# Nanobody design against an ISLre2 family transposase

The target is an ISLre2 family transposase from Paenibacillus, possibly a single domain of it.

Target sequence: MSHFTTIMPTMKELEQWIFRKMQEEFASAMKKVLEMLDQQILEQRDRERYRVKEEREASVNTVFGNIRFKRRLYHDRQSGKYVYLLDRMLQFEGRGKVSPYLEETAIVFASQGPSYRDSAKRLEQL

Starting nanobody, numbered sequentially along the chain: EVQLVESGGGVVQPGGSLRLSCVASRITSNLAAVAWYRQTPGNQRDWLATILFYDLTGYADSVKGRFTVSRDNAKNTVYLQMNSLRPEDTALYYCRDLINDYWGQGTLVTVSS

Co-folded model of the target and the binder:
């Protein structure tokens, strides 16, 4: 972090440091919540139907940054298929690496990009 | 396979209230994570409210402030309290076990003069 390579931080360096620190804290909290929900699913599921196969890590880009969390893969004895019950419960199954909230935020930025001075600024810099 | 049973539907005047219930049809089923949906003819089921572990709740904008989801663990029952009902709330209402992906058969709510 360039803040510690100077005697005094710039306003930009301070803003960047604070933003990153807050993202880290929120991402950590979100990871804990996701893993708590997965533990409750393990305890509350229909055990006759869903057999734990293994624990696997997911990586998801959110508005808080990238979040890595562990959740369980289950064998569904009724269908014969494998399923992440946490992902299904949160309606995240098969959605790739971008959370719904981040996806909505990115659509807003794309809509503003062509009509914003940031687009002209990018062209001047290339 | 049907594992949940909704009840409490009926006919009510605009501005009225109803409380829907969702119970597990099998003693071994838990209602730890449940969502409510509604459906009108020719349309998809619309999400209304969710109650998760630790009583974490969420609501669709269309019902926020009017509907309340709650759980009674002693009775293994989830409720949807519906207040300030409007004619557009007329629909077939379903509960869904979000962990196991079980649905009930639905209970009809009709809001009319």

All structures and binding changes described here are a computational model's predictions, not experimental observations.

Round 1. When it comes to L to D at position 98 of the binder, predicted binding gets far worse. In the starting design, our first baseline, this CDR3 leucine rests against target M89. With aspartate, the model cannot place the binder reliably. A plausible reading is that a short, charged side chain is a poor partner for a greasy methionine. We keep L98.

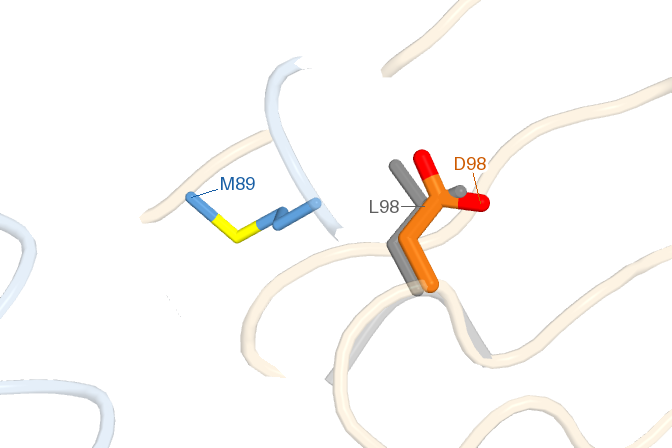
L to D at position 98 beside target M89, with the variant laid onto the baseline's pose, the old side chain in gray, the new one in orange and target residues in blue. The close-ups each come from a single predicted structure, whose polar contacts are dashed; the text goes by what most predictions agree on, which may be fewer bonds.

Round 2. Given F to G at position 53 and D to S at position 101, the variant is expected to fall far short of the baseline in binding. Binder F53, in CDR2, lies across target L37, Q40, I41, Q44 and M89, while binder D101, in CDR3, leans on target R88. The variant has no dependable placement. Glycine removes a ring and loosens the backbone, and serine removes a negative charge beside an arginine. Either could matter, and both edits are dropped.

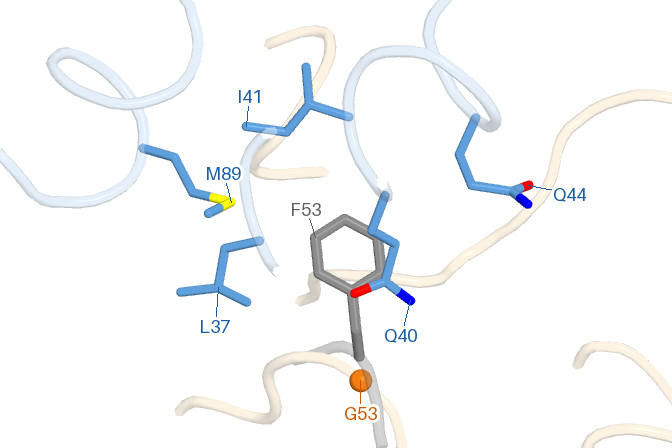
F to G at position 53, with target L37, Q40, I41, Q44 and M89.

Round 3. The predicted binding verdict on N to L at position 30 is steady. This CDR1 asparagine hydrogen-bonds to target Q44, whereas leucine, whose side chain cannot form such a bond, only grazes it. The bond appears dispensable in this design. With nothing gained, N30 stays.

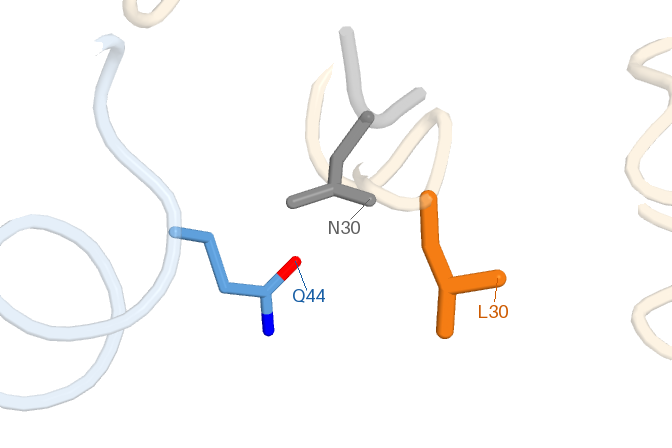
N to L at position 30, with target Q44.

Round 4. Now, with F to P at position 53, predicted binding gets better. Of the phenylalanine's partners on the target, proline keeps L37 and Q40 and gives up I41, Q44 and M89, and the binder settles into an adjusted position. The lost contacts do not explain a gain. Proline restricts the backbone, so it may hold CDR2 in a useful shape while still offering L37 a nonpolar surface. This variant becomes the baseline.

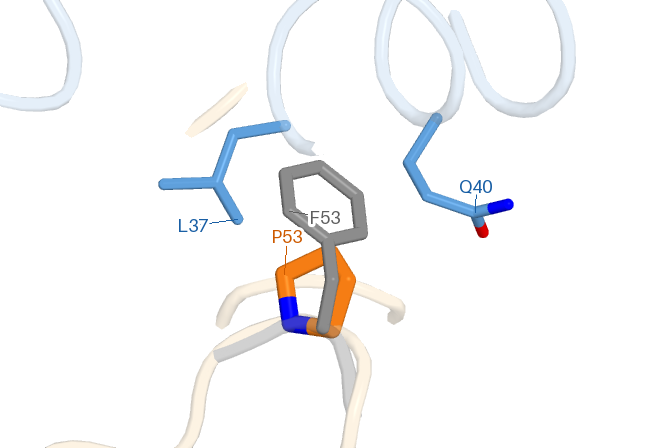
F to P at position 53, with target L37 and Q40 and the old binder laid onto the new pose.

Round 5. Given N to K at position 100, binding is expected to fall well below the baseline's. Binder N100, in CDR3, nestles against target R45, D46 and Y50. It hydrogen-bonds to the backbone of D46, and its own backbone bonds to Y50. Lysine trades all this for contact with target Q44, and the binder docks differently. The long side chain probably cannot fit where the compact amide sits. N100 is retained.

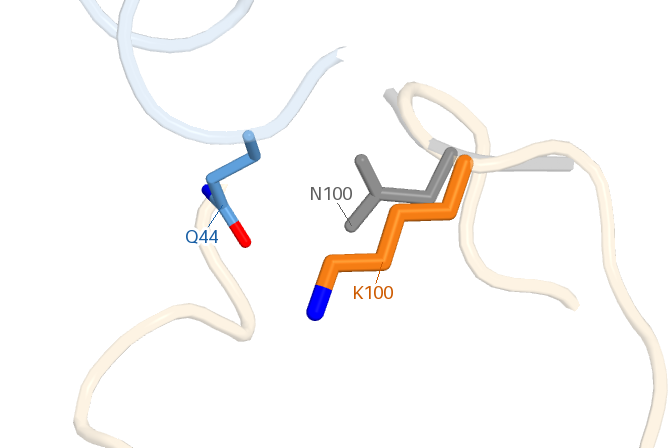
N to K at position 100, with target Q44 and the old binder laid onto the new pose.

Round 6. For T to S at position 57, the computed binding verdict is essentially unchanged. This CDR2 threonine only brushes target I107, and serine makes no lasting contact. Removing a methyl group at the fringe of the interface seems to cost little. The baseline keeps T57.

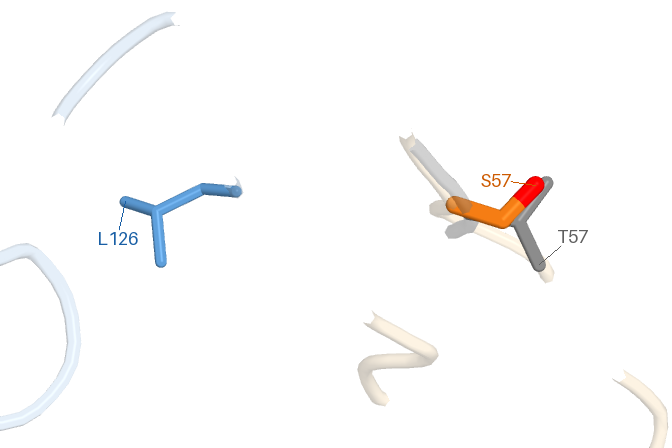
T to S at position 57, with target L126.

Round 7. When it comes to N to G at position 30 together with P to F at position 53, predicted binding gets worse. Glycine loses the hydrogen bond and packing that binder N30 has with target Q44. Phenylalanine touches target L37 and Q40, as proline does, and adds I41 and M89. Round 4 suggests that undoing the proline accounts for at least part of the decline, though glycine may contribute. Neither edit is kept.

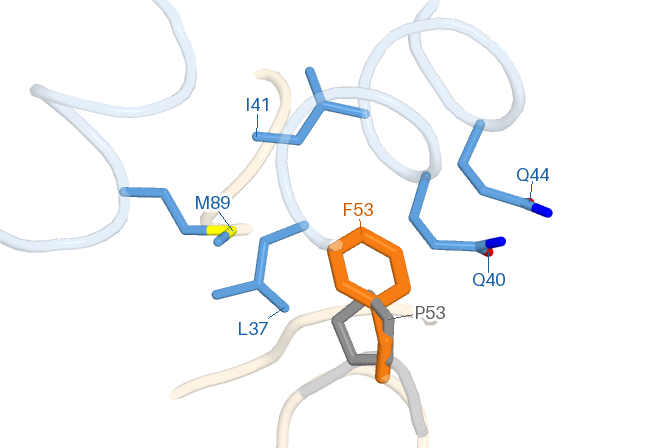
P to F at position 53, with target L37, Q40, I41, Q44 and M89.

Round 8. Given T to M at position 50, the variant is expected to roughly equal the baseline in binding. The hydroxyl-bearing T50 of CDR2 hydrogen-bonds to target S111. Methionine finds no regular partner, and the binder moves somewhat. That bond therefore looks inessential, or the movement compensates for it. We stay with T50.

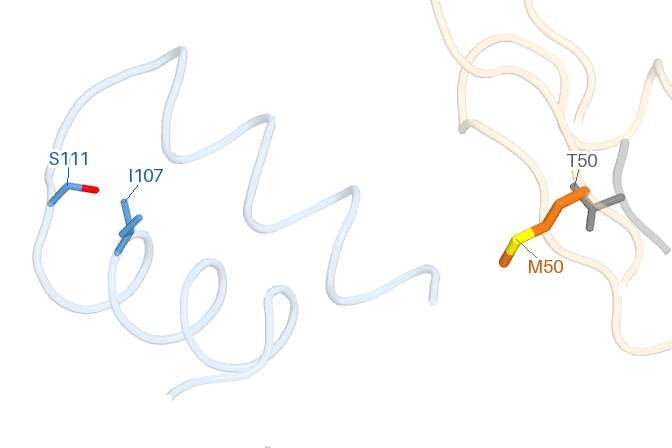
T to M at position 50, with target I107 and S111.

Round 9. The predicted binding verdict on A to E at position 33 with N to Q at position 100 is much worsened. Binder A33, in CDR1, just reaches target M89, and binder N100 holds target R45, D46 and Y50. No reliable complex emerges for the variant. Glutamate brings charge near a nonpolar residue, while glutamine extends the amide by one carbon and may misalign it. We cannot divide the blame, and both edits are discarded.

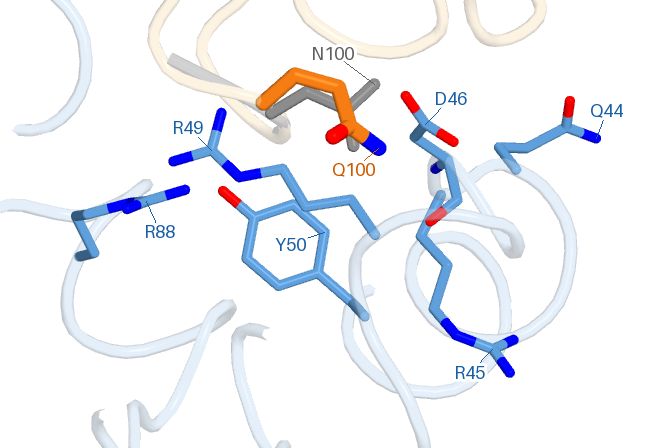
N to Q at position 100, with target Q44, R45, D46, R49, Y50 and R88 and the variant laid onto the baseline's pose.

Round 10. Now, with N to T at position 100, predicted binding gets far worse. The asparagine's network with target R45, D46 and Y50 gives way to an uncertain docking. Being small and polar is apparently not enough here. Threonine branches close to the backbone and has no amide, so it probably cannot reproduce the bonding geometry. The baseline stands.

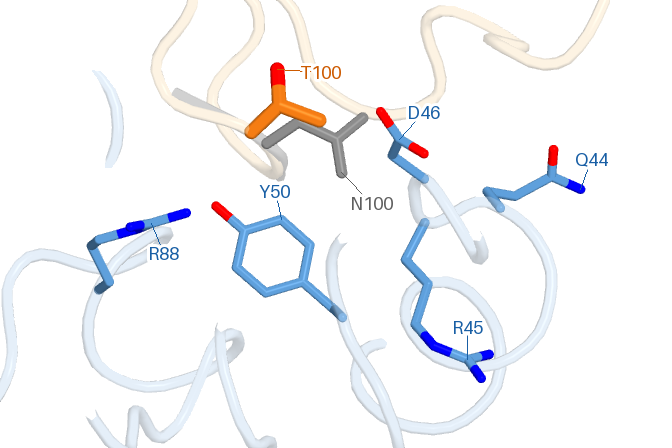
N to T at position 100, with target Q44, R45, D46, Y50 and R88 and the variant laid onto the baseline's pose.

Round 11. Given G to K at position 58, the variant is expected to bind much less well than the baseline. This CDR2 glycine makes only glancing contact with target I107. Lysine makes no persistent contact, and the binder is displaced. So small a contact change does not explain the loss; the site may need glycine's small size or backbone freedom. G58 remains.

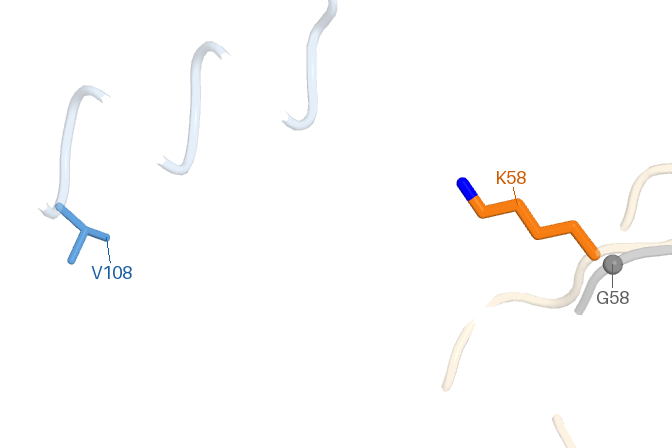
G to K at position 58, with target V108.

Round 12. For L to F at position 56 with N to R at position 100, the modelled binding verdict is sharply worsened. Binder L56, in CDR2, sits against target I107, and binder N100 against target R45, D46 and Y50. The model finds no convincing arrangement for the variant. Arginine is long and positive, like the lysine of round 5, which makes it a suspect, but the larger ring at 56 is never tested alone. Neither edit goes forward.

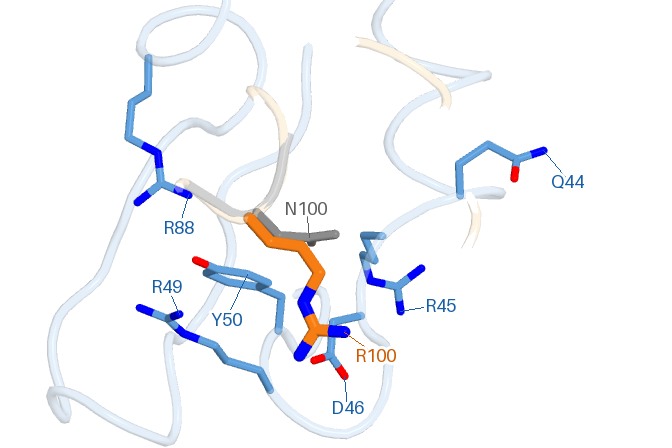
N to R at position 100, with target Q44, R45, D46, R49, Y50 and R88 and the variant laid onto the baseline's pose.

Round 13. When it comes to R to N at position 96, predicted binding stays about where it was. This CDR3 arginine skims target Q91. Asparagine has no consistent contact, and the binder repositions somewhat. Neither the arginine's reach nor its charge seems to contribute much. The baseline retains R96.

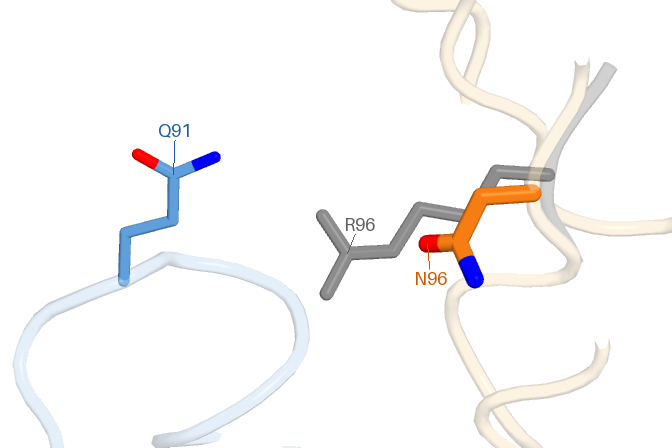
R to N at position 96, with target Q91.

Round 14. Given I to Y at position 99, expected binding falls far short of the baseline's. Binder I99, in CDR3, fits against target I41 and R45, and its backbone hydrogen-bonds to target R88. With tyrosine, the binder has no trustworthy placement. The ring may be too large for this spot, pushing the loop away from its backbone bond. We keep I99.

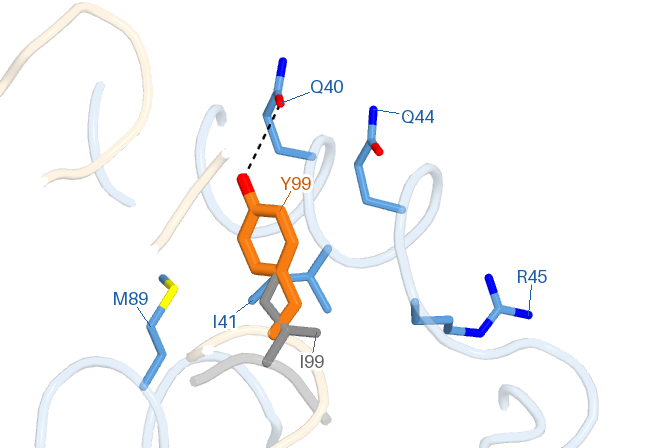
I to Y at position 99, with target Q40, I41, Q44, R45 and M89.

Round 15. The predicted binding verdict on L to F at position 52 with P to S at position 53 is greatly worsened. Binder L52, in CDR2, contacts target M89 and I107; phenylalanine contacts L37, M89 and L90. At 53, serine keeps target Q40 and adds a hydrogen bond to it, but lets go of L37. As the binder moves, its Y54, N100 and Y102 lose their packing against target Q40, Y50 and R49, respectively. The local gains seem to be outweighed by these wider losses, which we cannot assign to one edit. Both are set aside.

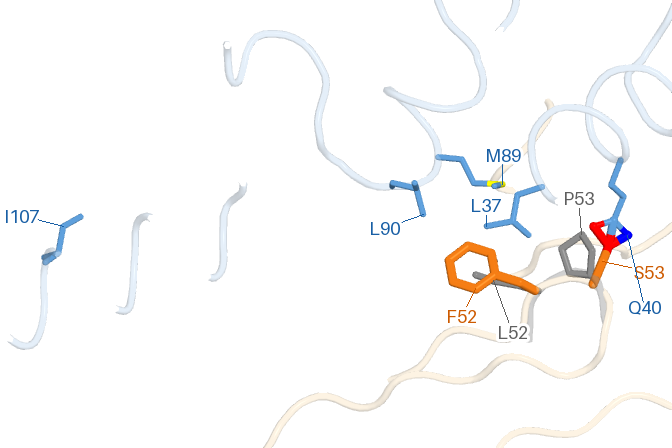
L to F at position 52 and P to S at position 53, with target L37, Q40, M89, L90 and I107.

Round 16. Now, with I to W at position 99, predicted binding gets far worse. In place of isoleucine's fit against target I41 and R45 and its backbone bond to R88, we get no credible docking. Tryptophan is bulkier still than tyrosine, and the two results together suggest room for a compact aliphatic group but not a large ring. I99 stays.

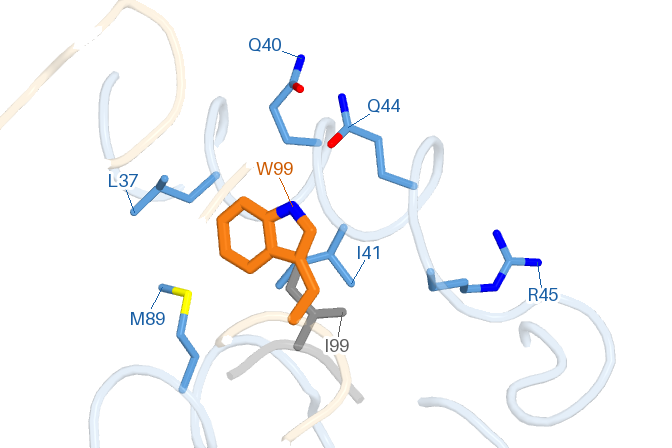
I to W at position 99, with target L37, Q40, I41, Q44, R45 and M89.

Round 17. Given N to D at position 100, the variant is expected to fall short of the baseline in binding. Aspartate, nearly the same shape, preserves the packing and hydrogen bonds at target R45, D46 and Y50. The binder nevertheless moves. Its L52 gains target L37, while its Y102 loses a hydrogen bond to target D46 and swaps packing against R49 for a hydrogen bond. The matching shape may explain why the loss is milder than with lysine or threonine, and negative charge beside D46 may explain why there is a loss at all. N100 is kept.

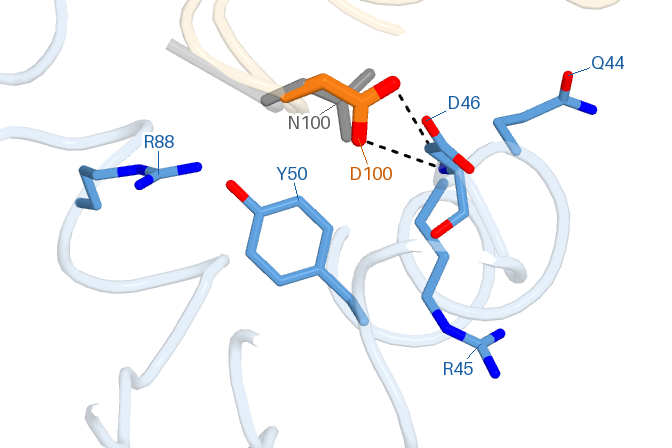
N to D at position 100, with target Q44, R45, D46, Y50 and R88.

Round 18. For P to T at position 53 with L to V at position 56, the computed binding verdict is much worsened. Threonine retains target Q40 but not L37, and the shorter valine no longer reaches target I107. The binder resettles, with its T28 meeting target D46 and its Y54 losing target Q40. As in round 15, giving up proline coincides with losing that Y54 contact, but a second edit again clouds the cause. The baseline is unchanged.

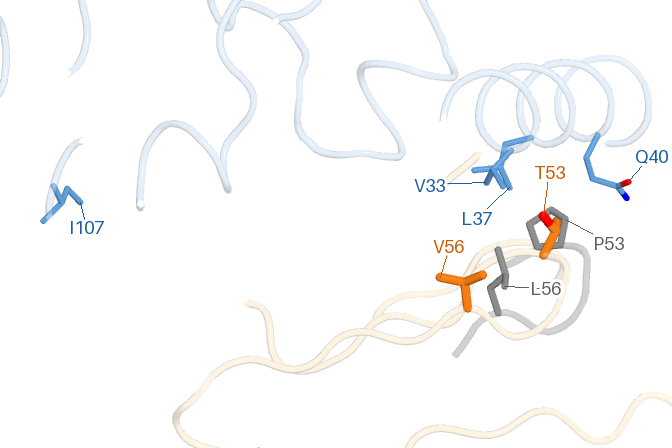
P to T at position 53 and L to V at position 56, with target V33, L37, Q40 and I107.

Round 19. When it comes to N to S at position 30 with T to S at position 50, predicted binding gets better. Binder S30 keeps both the hydrogen bond and the packing with target Q44. Binder S50 lacks threonine's bond to target S111 and lightly touches Q91. The binder adjusts, bringing its T28 against target D46 and its I99 against target Q44. The smaller side chains may permit a closer fit, though neither can be credited alone. Both edits join the baseline.

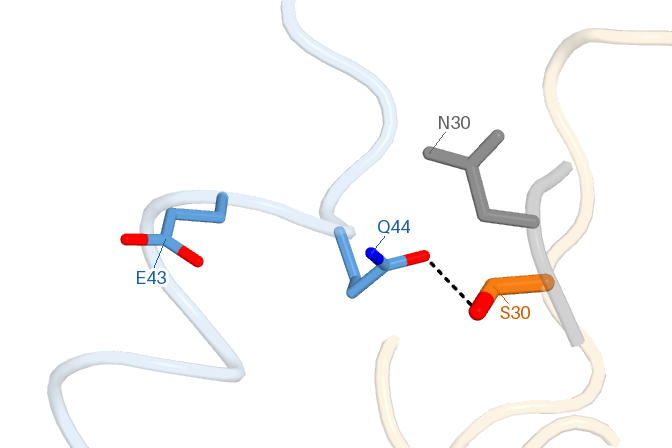
N to S at position 30, with target E43 and Q44.

The best design is that of round 19, which carries N to S at position 30, T to S at position 50 and F to P at position 53. It is predicted to bind far better than the starting nanobody, with moderate confidence in the modelled interface.

Final sequence: EVQLVESGGGVVQPGGSLRLSCVASRITSSLAAVAWYRQTPGNQRDWLASILPYDLTGYADSVKGRFTVSRDNAKNTVYLQMNSLRPEDTALYYCRDLINDYWGQGTLVTVSS

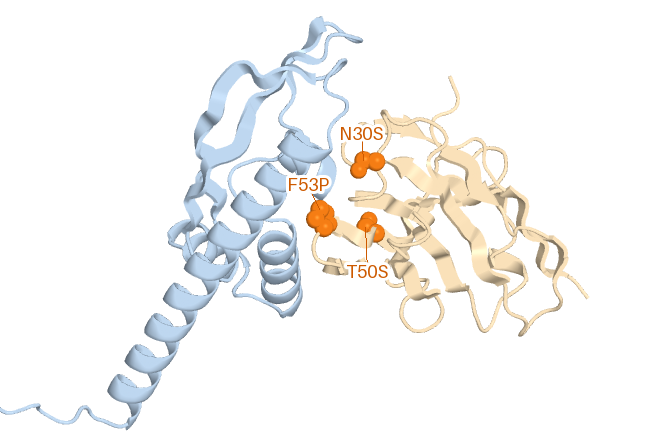
The final complex, with the target in pale blue, the binder in pale orange and the side chains that differ from the start as orange spheres.

What does this target want from a binder? The predictions favor a closely fitted CDR3. Binder position 98 suits a nonpolar leucine against target M89, and 99 a compact isoleucine against target I41, Q44 and R45, with a backbone bond to R88. Position 100 suits a short, neutral asparagine at target R45, D46, R49 and Y50. Binder D101 forms a salt bridge with target R88 in the final model, and binder Y102 engages target D46 and R49, though neither is tested alone.

In CDR2, the predictions favor proline at 53 against target L37 and Q40. Around it, binder L52 meets target M89, L56 meets L37, and Y54 covers M36, L37 and Q40. Serines at binder positions 30 and 50 are favored as a pair, with S30 bonding to target Q44. Positions 57 and 96 tolerate the smaller polar residues tried.

The predictions argue against aspartate at binder position 98, large aromatic rings at 99, lysine at 58 and every replacement tried at 100. Overall, they favor modest side chains that let the loops sit together on the target over larger ones that add contacts at a single position.